Researcher: The target is a penicillin-binding transpeptidase domain-containing protein from Clostridium scindens.

Target sequence: MLPIENEMVKEENIQAIKNSLFVSDISIGRLYGKTDTGVVDGQNSNGWFIGLIEHGERVYYLATNLQNADNATGSTATEIAIEILNSIFS

Starting minibinder: MDPDRLWRRVAAILGDPDLELPTVEELDDGTLILRFSSPNGVHIVAPSARADAALGVADELARRSVPDPEHAAQIRRAPRDVRRLAQ

Predicted complex (target, then binder):
């Protein structure tokens, strides 16, 4: 049996990570993750979103990568990730 | 899933009317890889109920698709925080 204090510390650590990674509530759940934008020769070359969505009592993990587009940014990757999640889970 | 509606929304977000319809690959563990293609690029998404599967795809894509090693390493660090939420 784990000590009660250890369980409280673990829960606080998870909540702190959730607070730092929170992106938005969307129609099918609560979205967390990180974005990143790669730049090569002064131009955007890769946009990334890496995260998870809480959908009901289940959690799904995802990675979205945009390559070689004029707007290949992390923000665009996030917007596309949301559209895909809505399409899959709605 | 309605792939025509999804395609129209993704094409609008990218501003790319020449975006091709997505291909869908399902891995053995149920992970879906959706791949949108255009003349200028490839766009990949991998939703999964398993953290290791989805974030492993991100690691592999970063290794193969990101030419700057320091940027690829930065991308591969992002899954650590996401994995903690799975634990």
């Amino acid at each position: 049996m784990l000590p009660i204090e250890n369980e409280m510390v673990k829960e606080e650590n998870i909540q702190a990570i959730k607070n730092s990674l929170f992106v938005s509530d969307i129609s099918i759940g609560r979205l967390y993750g990180k974005t990143d934008t790669g730049v090569v020769d002064g131009q955007n070359s890769n946009g990334w979103f890496i995260g998870l969505i809480e959908h009901g009592e289940r959690v799904y993990y995802l990675a979205t990568n945009l390559q070689n587009a004029d707007n290949a940014t992390g923000s665009t990757a996030t917007e596309i990730a949301i559209e895909i999640l809505n399409s899959i889970f709605s | 899933m309605d792939p025509d509606r999804l395609w129209r929304r993704v094409a609008a977000i990218l501003g790319d009317p020449d975006l091709e319809l997505p291909t869908v690959e399902e891995l053995d563990d149920g992970t879906l890889i959706l791949r949108f293609s255009s003349p200028n690029g490839v766009h990949i998404v991998a939703p999964s109920a398993r953290a290791d599967a989805a974030l492993g795809v991100a690691d592999e894509l970063a290794r193969r698709s990101v030419p700057d090693p320091e940027h690829a390493a930065q991308i591969r660090r992002a899954p650590r925080d996401v994995r903690r939420l799975a634990q």

Modeller: All structures here are computed, so every effect on binding is a prediction, not a measurement.

Researcher: What do L14M and A49R do in the binder?

Modeller: Leu14 rests against target Ile80, and Ala49 against target Tyr60. The pair is predicted to be neutral, so the starting design stays. Met14 adds contacts with target Leu66 and Asn71, while Arg49 comes near the like-charged target Arg58. A gain and a repulsion may cancel.

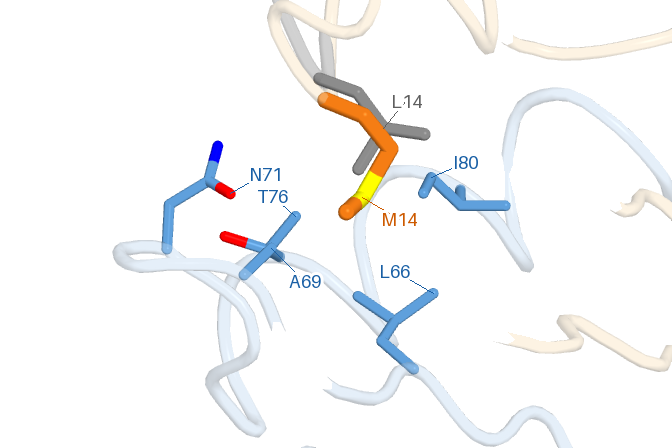
L14M near target Leu66, Asn71 and Ile80, with the old side chain gray, the new one orange and target residues blue. Each close-up shows one of several predicted models, with close polar atoms joined by dashes; the description keeps to bonds found in a majority of the models.

Researcher: And A12E with A62L?

Modeller: Binder Ala12 has no lasting target contact, and Ala62 touches target Trp48. Computed binding goes up, making this the best design so far. Glu12 still has no steady partner, and binder His71 loses its hydrogen bond to target Asp36. Leu62 plausibly covers more of the tryptophan ring, though neither mutation is tested alone.

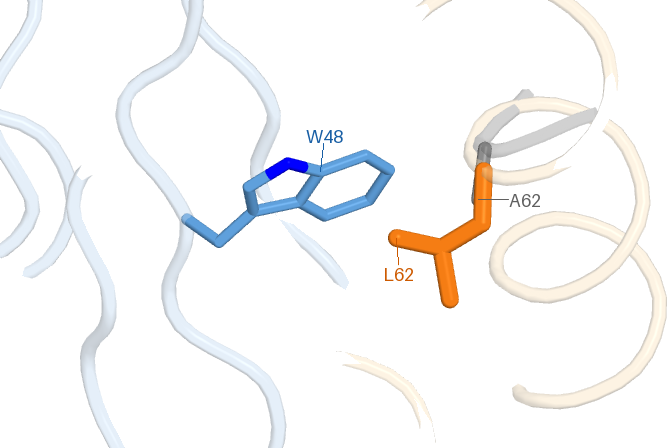
A62L beside target Trp48.

Researcher: Next are L61N and P79M. Binder Leu61 lies on target Trp48, and Pro79 on target Ile50.

Modeller: The modelled interface improves, and both are carried forward. Each new residue keeps the same partner, binder Val66 now reaches Trp48, and the His71 hydrogen bond returns. Flexible methionine may suit the binder's third helix and the nonpolar Ile50 better than proline, but the credit belongs to the pair.

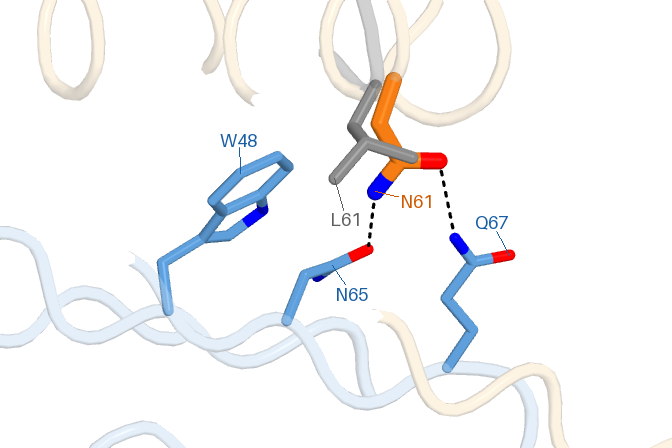
L61N with target Trp48, Asn65 and Gln67.

Researcher: What about V82Y and A86I?

Modeller: Binder Val82 sits against target Ile50, Gly51 and Tyr61, and Ala86 also touches Tyr61. The calculation disfavors this variant. Tyr82 hydrogen-bonds to the Gly51 backbone and reaches target Leu52 but leaves Tyr61, which Ile86 still touches. Binder Ala78 loses Ile50, suggesting that the added bulk displaces the helix.

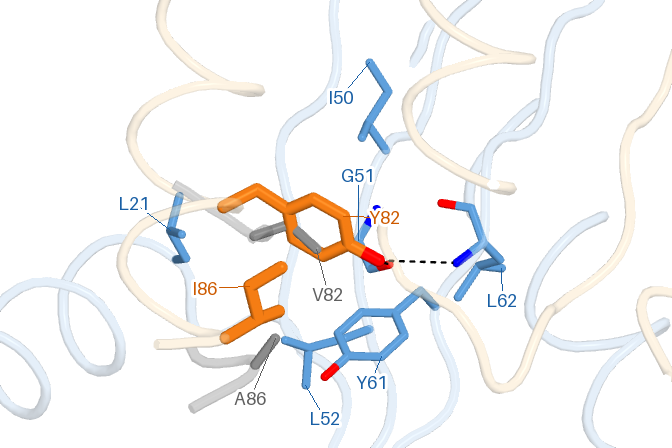
V82Y and A86I near target Ile50, Gly51, Leu52 and Tyr61.

Researcher: Suppose V82Y comes with A46D instead?

Modeller: Val82 has those same partners, and Ala46, in the binder's third strand, only grazes target Tyr61 and Leu62. Computed binding goes down sharply. No reliable pose emerges, so there are no new contacts to interpret. Both V82Y variants fare poorly, and a charge beside the target's nonpolar strand residues may add to the cost here.

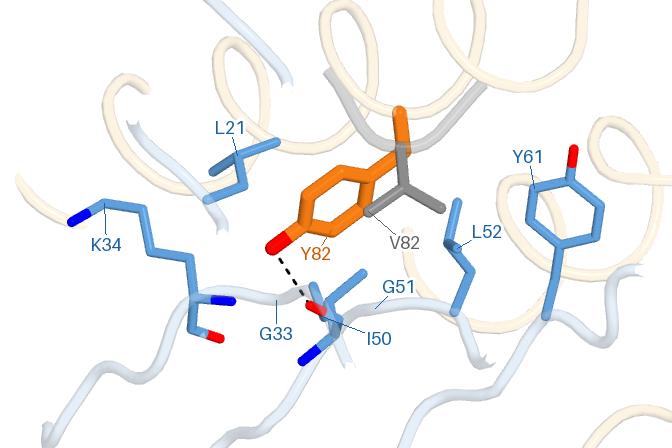
V82Y with target Ile50, Gly51, Leu52 and Tyr61.

Researcher: How do S48K and D81Q fare?

Modeller: Binder Ser48 makes a backbone hydrogen bond with target Tyr61, while Asp81 touches target Ile17 and forms a salt bridge with target Lys34. The pair is predicted to be deleterious. Lys48 pairs with target Val59 instead, nearby binder residues lose their contacts with Tyr60, Tyr61 and Ile88, and Gln81 makes only faint contact. Shifted strand pairing is a likely cause.

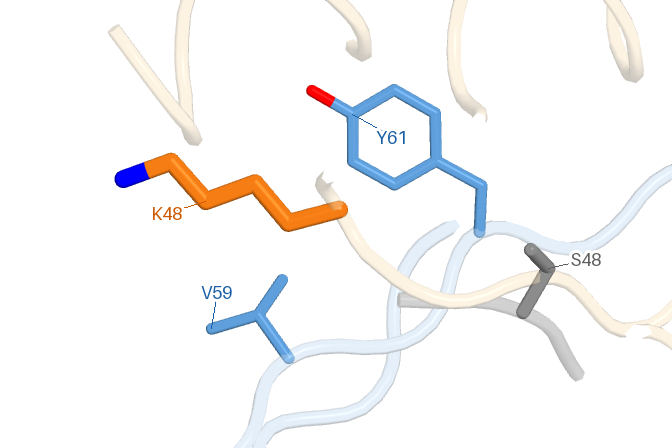
S48K near target Val59 and Tyr61, with the old binder laid onto the new pose.

Researcher: What happens with L55V and L85P?

Modeller: Binder Leu55 just brushes target Ile50, whereas Leu85 nestles against target Ile17, Lys18 and Leu52. The modelled interface deteriorates. Val55 has no steady target contact, and Pro85 loses Lys18. Proline is shorter and lacks the backbone hydrogen a helix needs, so it probably fits this site less well.

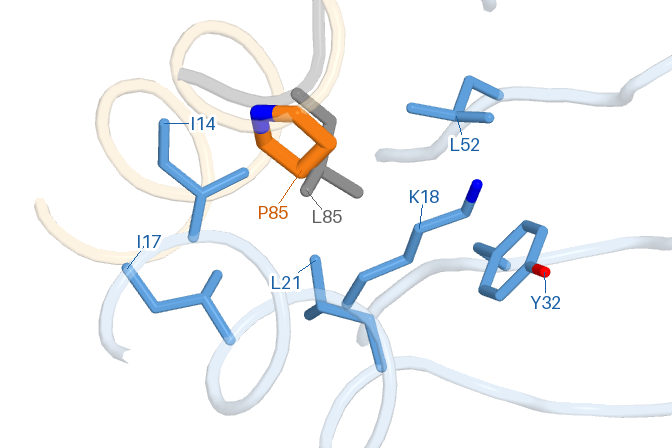
L85P near target Ile17, Lys18 and Leu52.

Researcher: Take S48D with R84Y. Binder Ser48 pairs with target Tyr61, and Arg84 leans on target Ile17.

Modeller: This variant is disfavored by the calculation. Tyr84 keeps Ile17 and adds target Asn13, but Asp48 switches to target Val59, and the neighboring contacts disappear as they do with lysine. Opposite charges give the same shift, so the issue may be fit more than the sign of the charge.

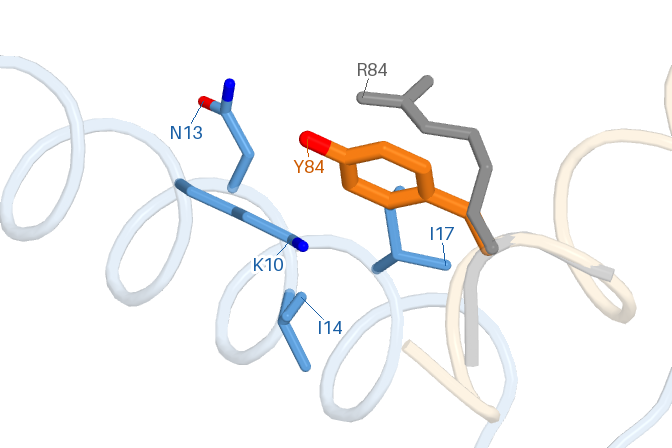
R84Y beside target Asn13 and Ile17.

Researcher: And S37R with P47I?

Modeller: Binder Ser37 has no persistent target contact, and Pro47 touches target Ile88. Computed binding goes up, and this becomes the best design so far. Arg37 finds no steady partner, and Ile47 only skims the target's nonpolar surface. However, binder His43 gains a hydrogen bond to the backbone of target Gln67, and Ile13 one to target Asn71. Isoleucine suits a strand better than proline, so the benefit may be indirect, though it is not isolated from S37R.

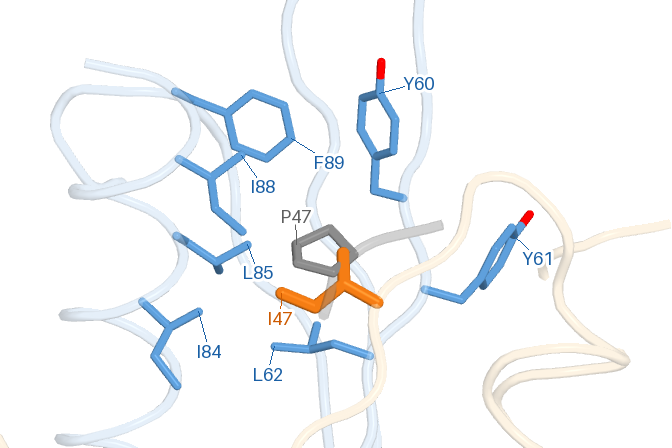
P47I near target Tyr60, Leu62, Ile84 and Ile88.

Researcher: What do A46F and Q87W change?

Modeller: Binder Ala46 pairs through its backbone with target Ala63, and Gln87 has no regular partner. Computed binding goes down. Trp87 reaches target Ile14, but Phe46 loses the backbone bond. Together with the aspartate variant, this suggests that position 46 needs a small side chain to let the strands meet.

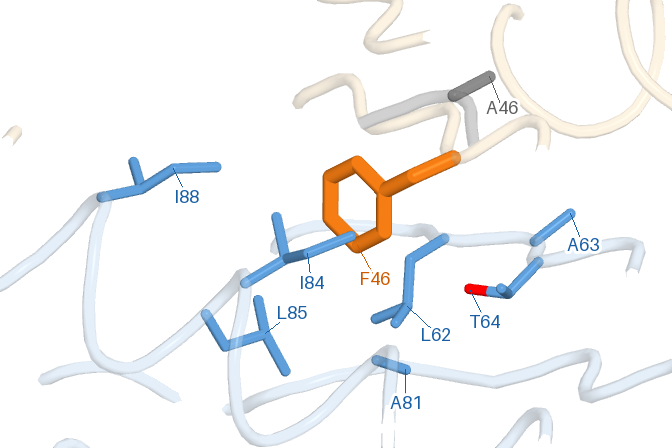
A46F beside target Leu62, Ala63 and Thr64.

Researcher: How about V42I and H71E?

Modeller: Binder Val42 lightly touches target Asn65 and Gln67, while His71 hydrogen-bonds to target Asp36 and contacts Gly38. The predicted effect is neutral, and neither is kept. Ile42 pairs with the Gln67 backbone. Glu71 faces Asp36 with a like charge but bonds to the Gly38 backbone, so the new bonds may offset the repulsion.

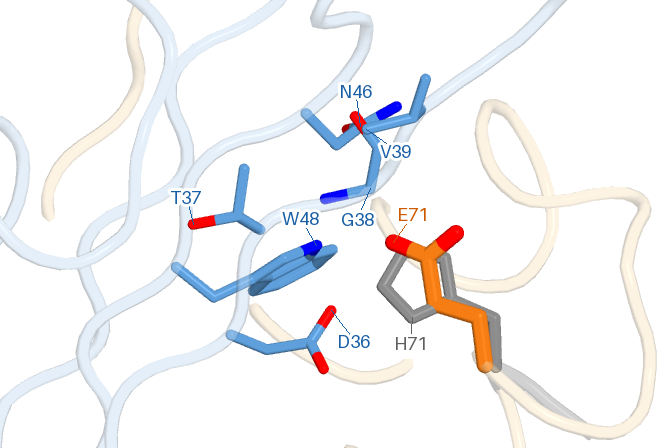
H71E near target Asp36 and Gly38.

Researcher: Consider R9E with A51L. Binder Arg9 forms a salt bridge with target Glu83, and Ala51 touches target Tyr61.

Modeller: Computed binding hardly moves, so the best design so far stands. Glu9 stays against Glu83 despite the like charge, and Leu51 stays on Tyr61. The salt bridge may contribute little, or gains elsewhere, such as binder Ser65 bonding to target Asn46, may mask its loss.

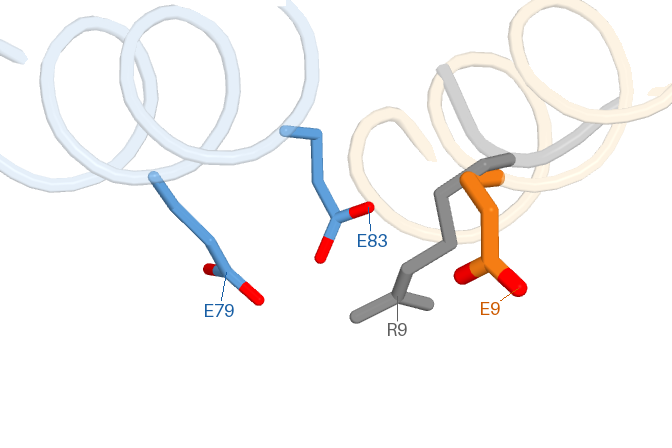
R9E beside target Glu79 and Glu83.

Researcher: What follows from A78Q and D81I?

Modeller: Binder Ala78 contacts target Lys34 and Ile50, and Asp81 pairs its charge with Lys34. The variant is predicted to be neutral and is set aside. Gln78 keeps both contacts and bonds to the Ile50 backbone, while Ile81 gives up the salt bridge. That bridge therefore looks replaceable, which points further toward position 48 in the S48K and D81Q result.

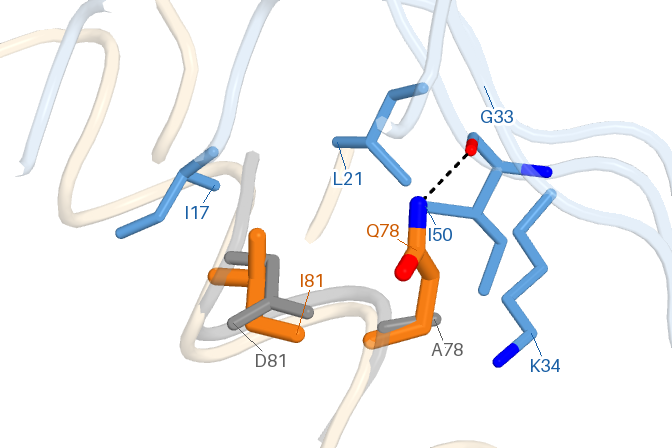
A78Q and D81I near target Ile17, Lys34 and Ile50.

Researcher: And I13R with L62M?

Modeller: Binder Ile13 lies across target Glu79, Ile80 and Glu83, with a backbone bond to Asn71, and binder Leu62 covers target Trp48. The modelled interface is about as good as before, and neither mutation is adopted. Arg13 keeps those contacts and adds salt bridges to both glutamates, perhaps repaying only the cost of shedding water. Met62 stays on Trp48, apparently serving much like leucine.

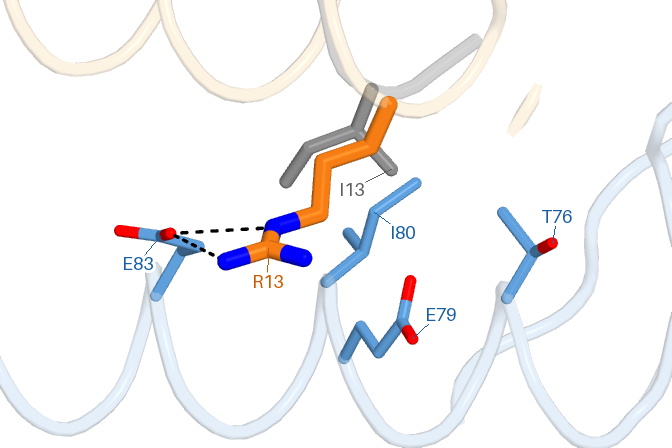
I13R near target Glu79, Ile80 and Glu83.

Researcher: What about S48F and S65D?

Modeller: Binder Ser48 has its backbone bond to target Tyr61, and Ser65 has one to target Asn46. The pair is predicted to be deleterious, and both bonds are lost. Phe48 settles among target Tyr60, Leu62, Leu85, Ile88 and Phe89, while Asp65 scarcely reaches the target. Every replacement tried for Ser48 loses the Tyr61 pairing, and extra nonpolar contact does not seem to compensate.

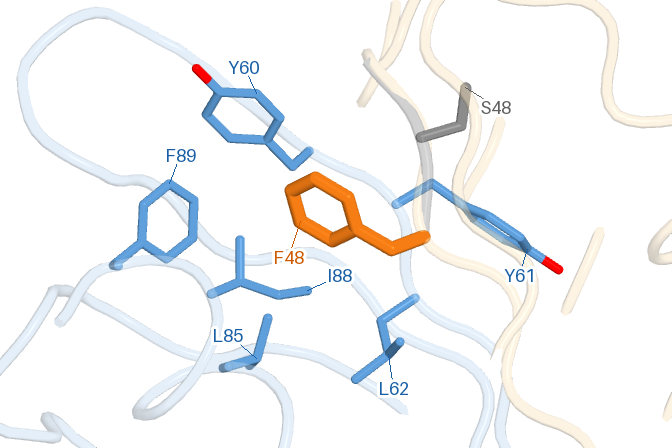
S48F among target Tyr60, Leu62, Ile88 and Phe89.

Researcher: How do H43Y and V82A fare?

Modeller: Binder His43 touches target Leu66 and bonds to the Gln67 backbone, and Val82 contacts target Ile50, Gly51 and Tyr61. The calculation disfavors the variant. Tyr43 leaves Gln67 and bonds to the backbone of target Ala77 and Ala81. Ala82 barely reaches its partners, and the Asp81 salt bridge disappears. Either mutation could be responsible, but alanine may be too small where tyrosine seems too large.

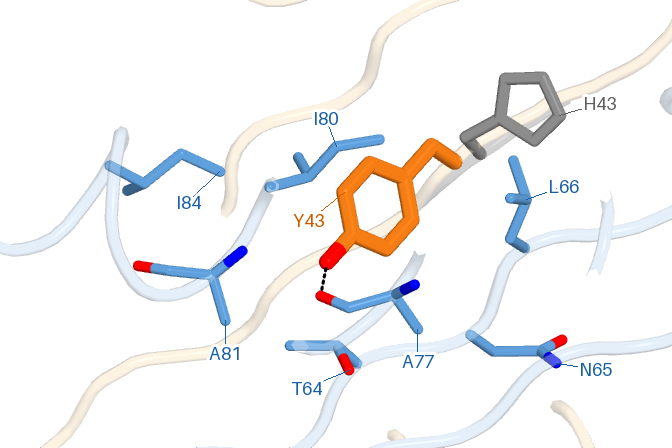
H43Y near target Leu66, Ala77, Ile80 and Ala81.

Researcher: Which design is best overall?

Modeller: The one carrying A12E, S37R, P47I, L61N, A62L and P79M. Its predicted binding is far better than the starting design's, and its modelled interface is confident.

Final sequence: MDPDRLWRRVAEILGDPDLELPTVEELDDGTLILRFRSPNGVHIVAISARADAALGVADENLRRSVPDPEHAAQIRRAMRDVRRLAQ

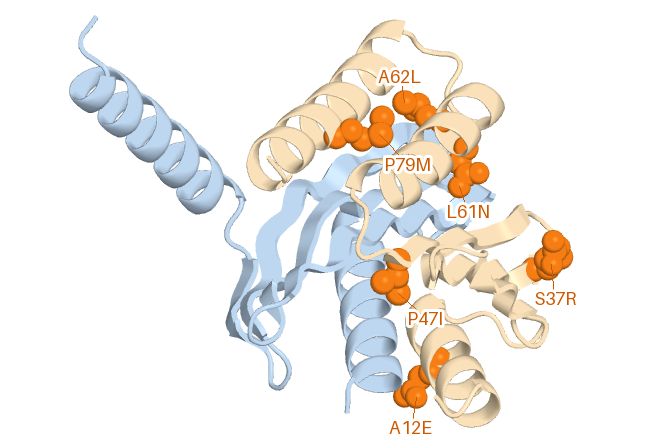
The final complex, with the target pale blue, the binder pale orange and the side chains that differ from the start as orange spheres.

Researcher: What does this target want from a binder?

Modeller: The predictions favor a binder strand paired with the target's backbone, with binder Ile44, Ala46 and Ser48 meeting target Asn65, Ala63 and Tyr61. They favor small residues at 46 and 48, with isoleucine between them and His43 beside target Gln67.

On either side, they favor nonpolar packing. Binder Leu6, Val10 and Leu14 cover the target helix bearing Ile80 and Ile84. Leucine or methionine at binder position 62 covers target Trp48, Met79 and the medium-sized Val82 meet target Ile50, and Leu85 meets target Ile17 and Leu52.

Salt bridges from binder positions 9, 13 and 81 appear optional. Since mutations come in pairs, single-position preferences remain inferences, but the calculations argue against bulk or charge at 46 and 48, a much larger or smaller residue at 82, and proline at 85.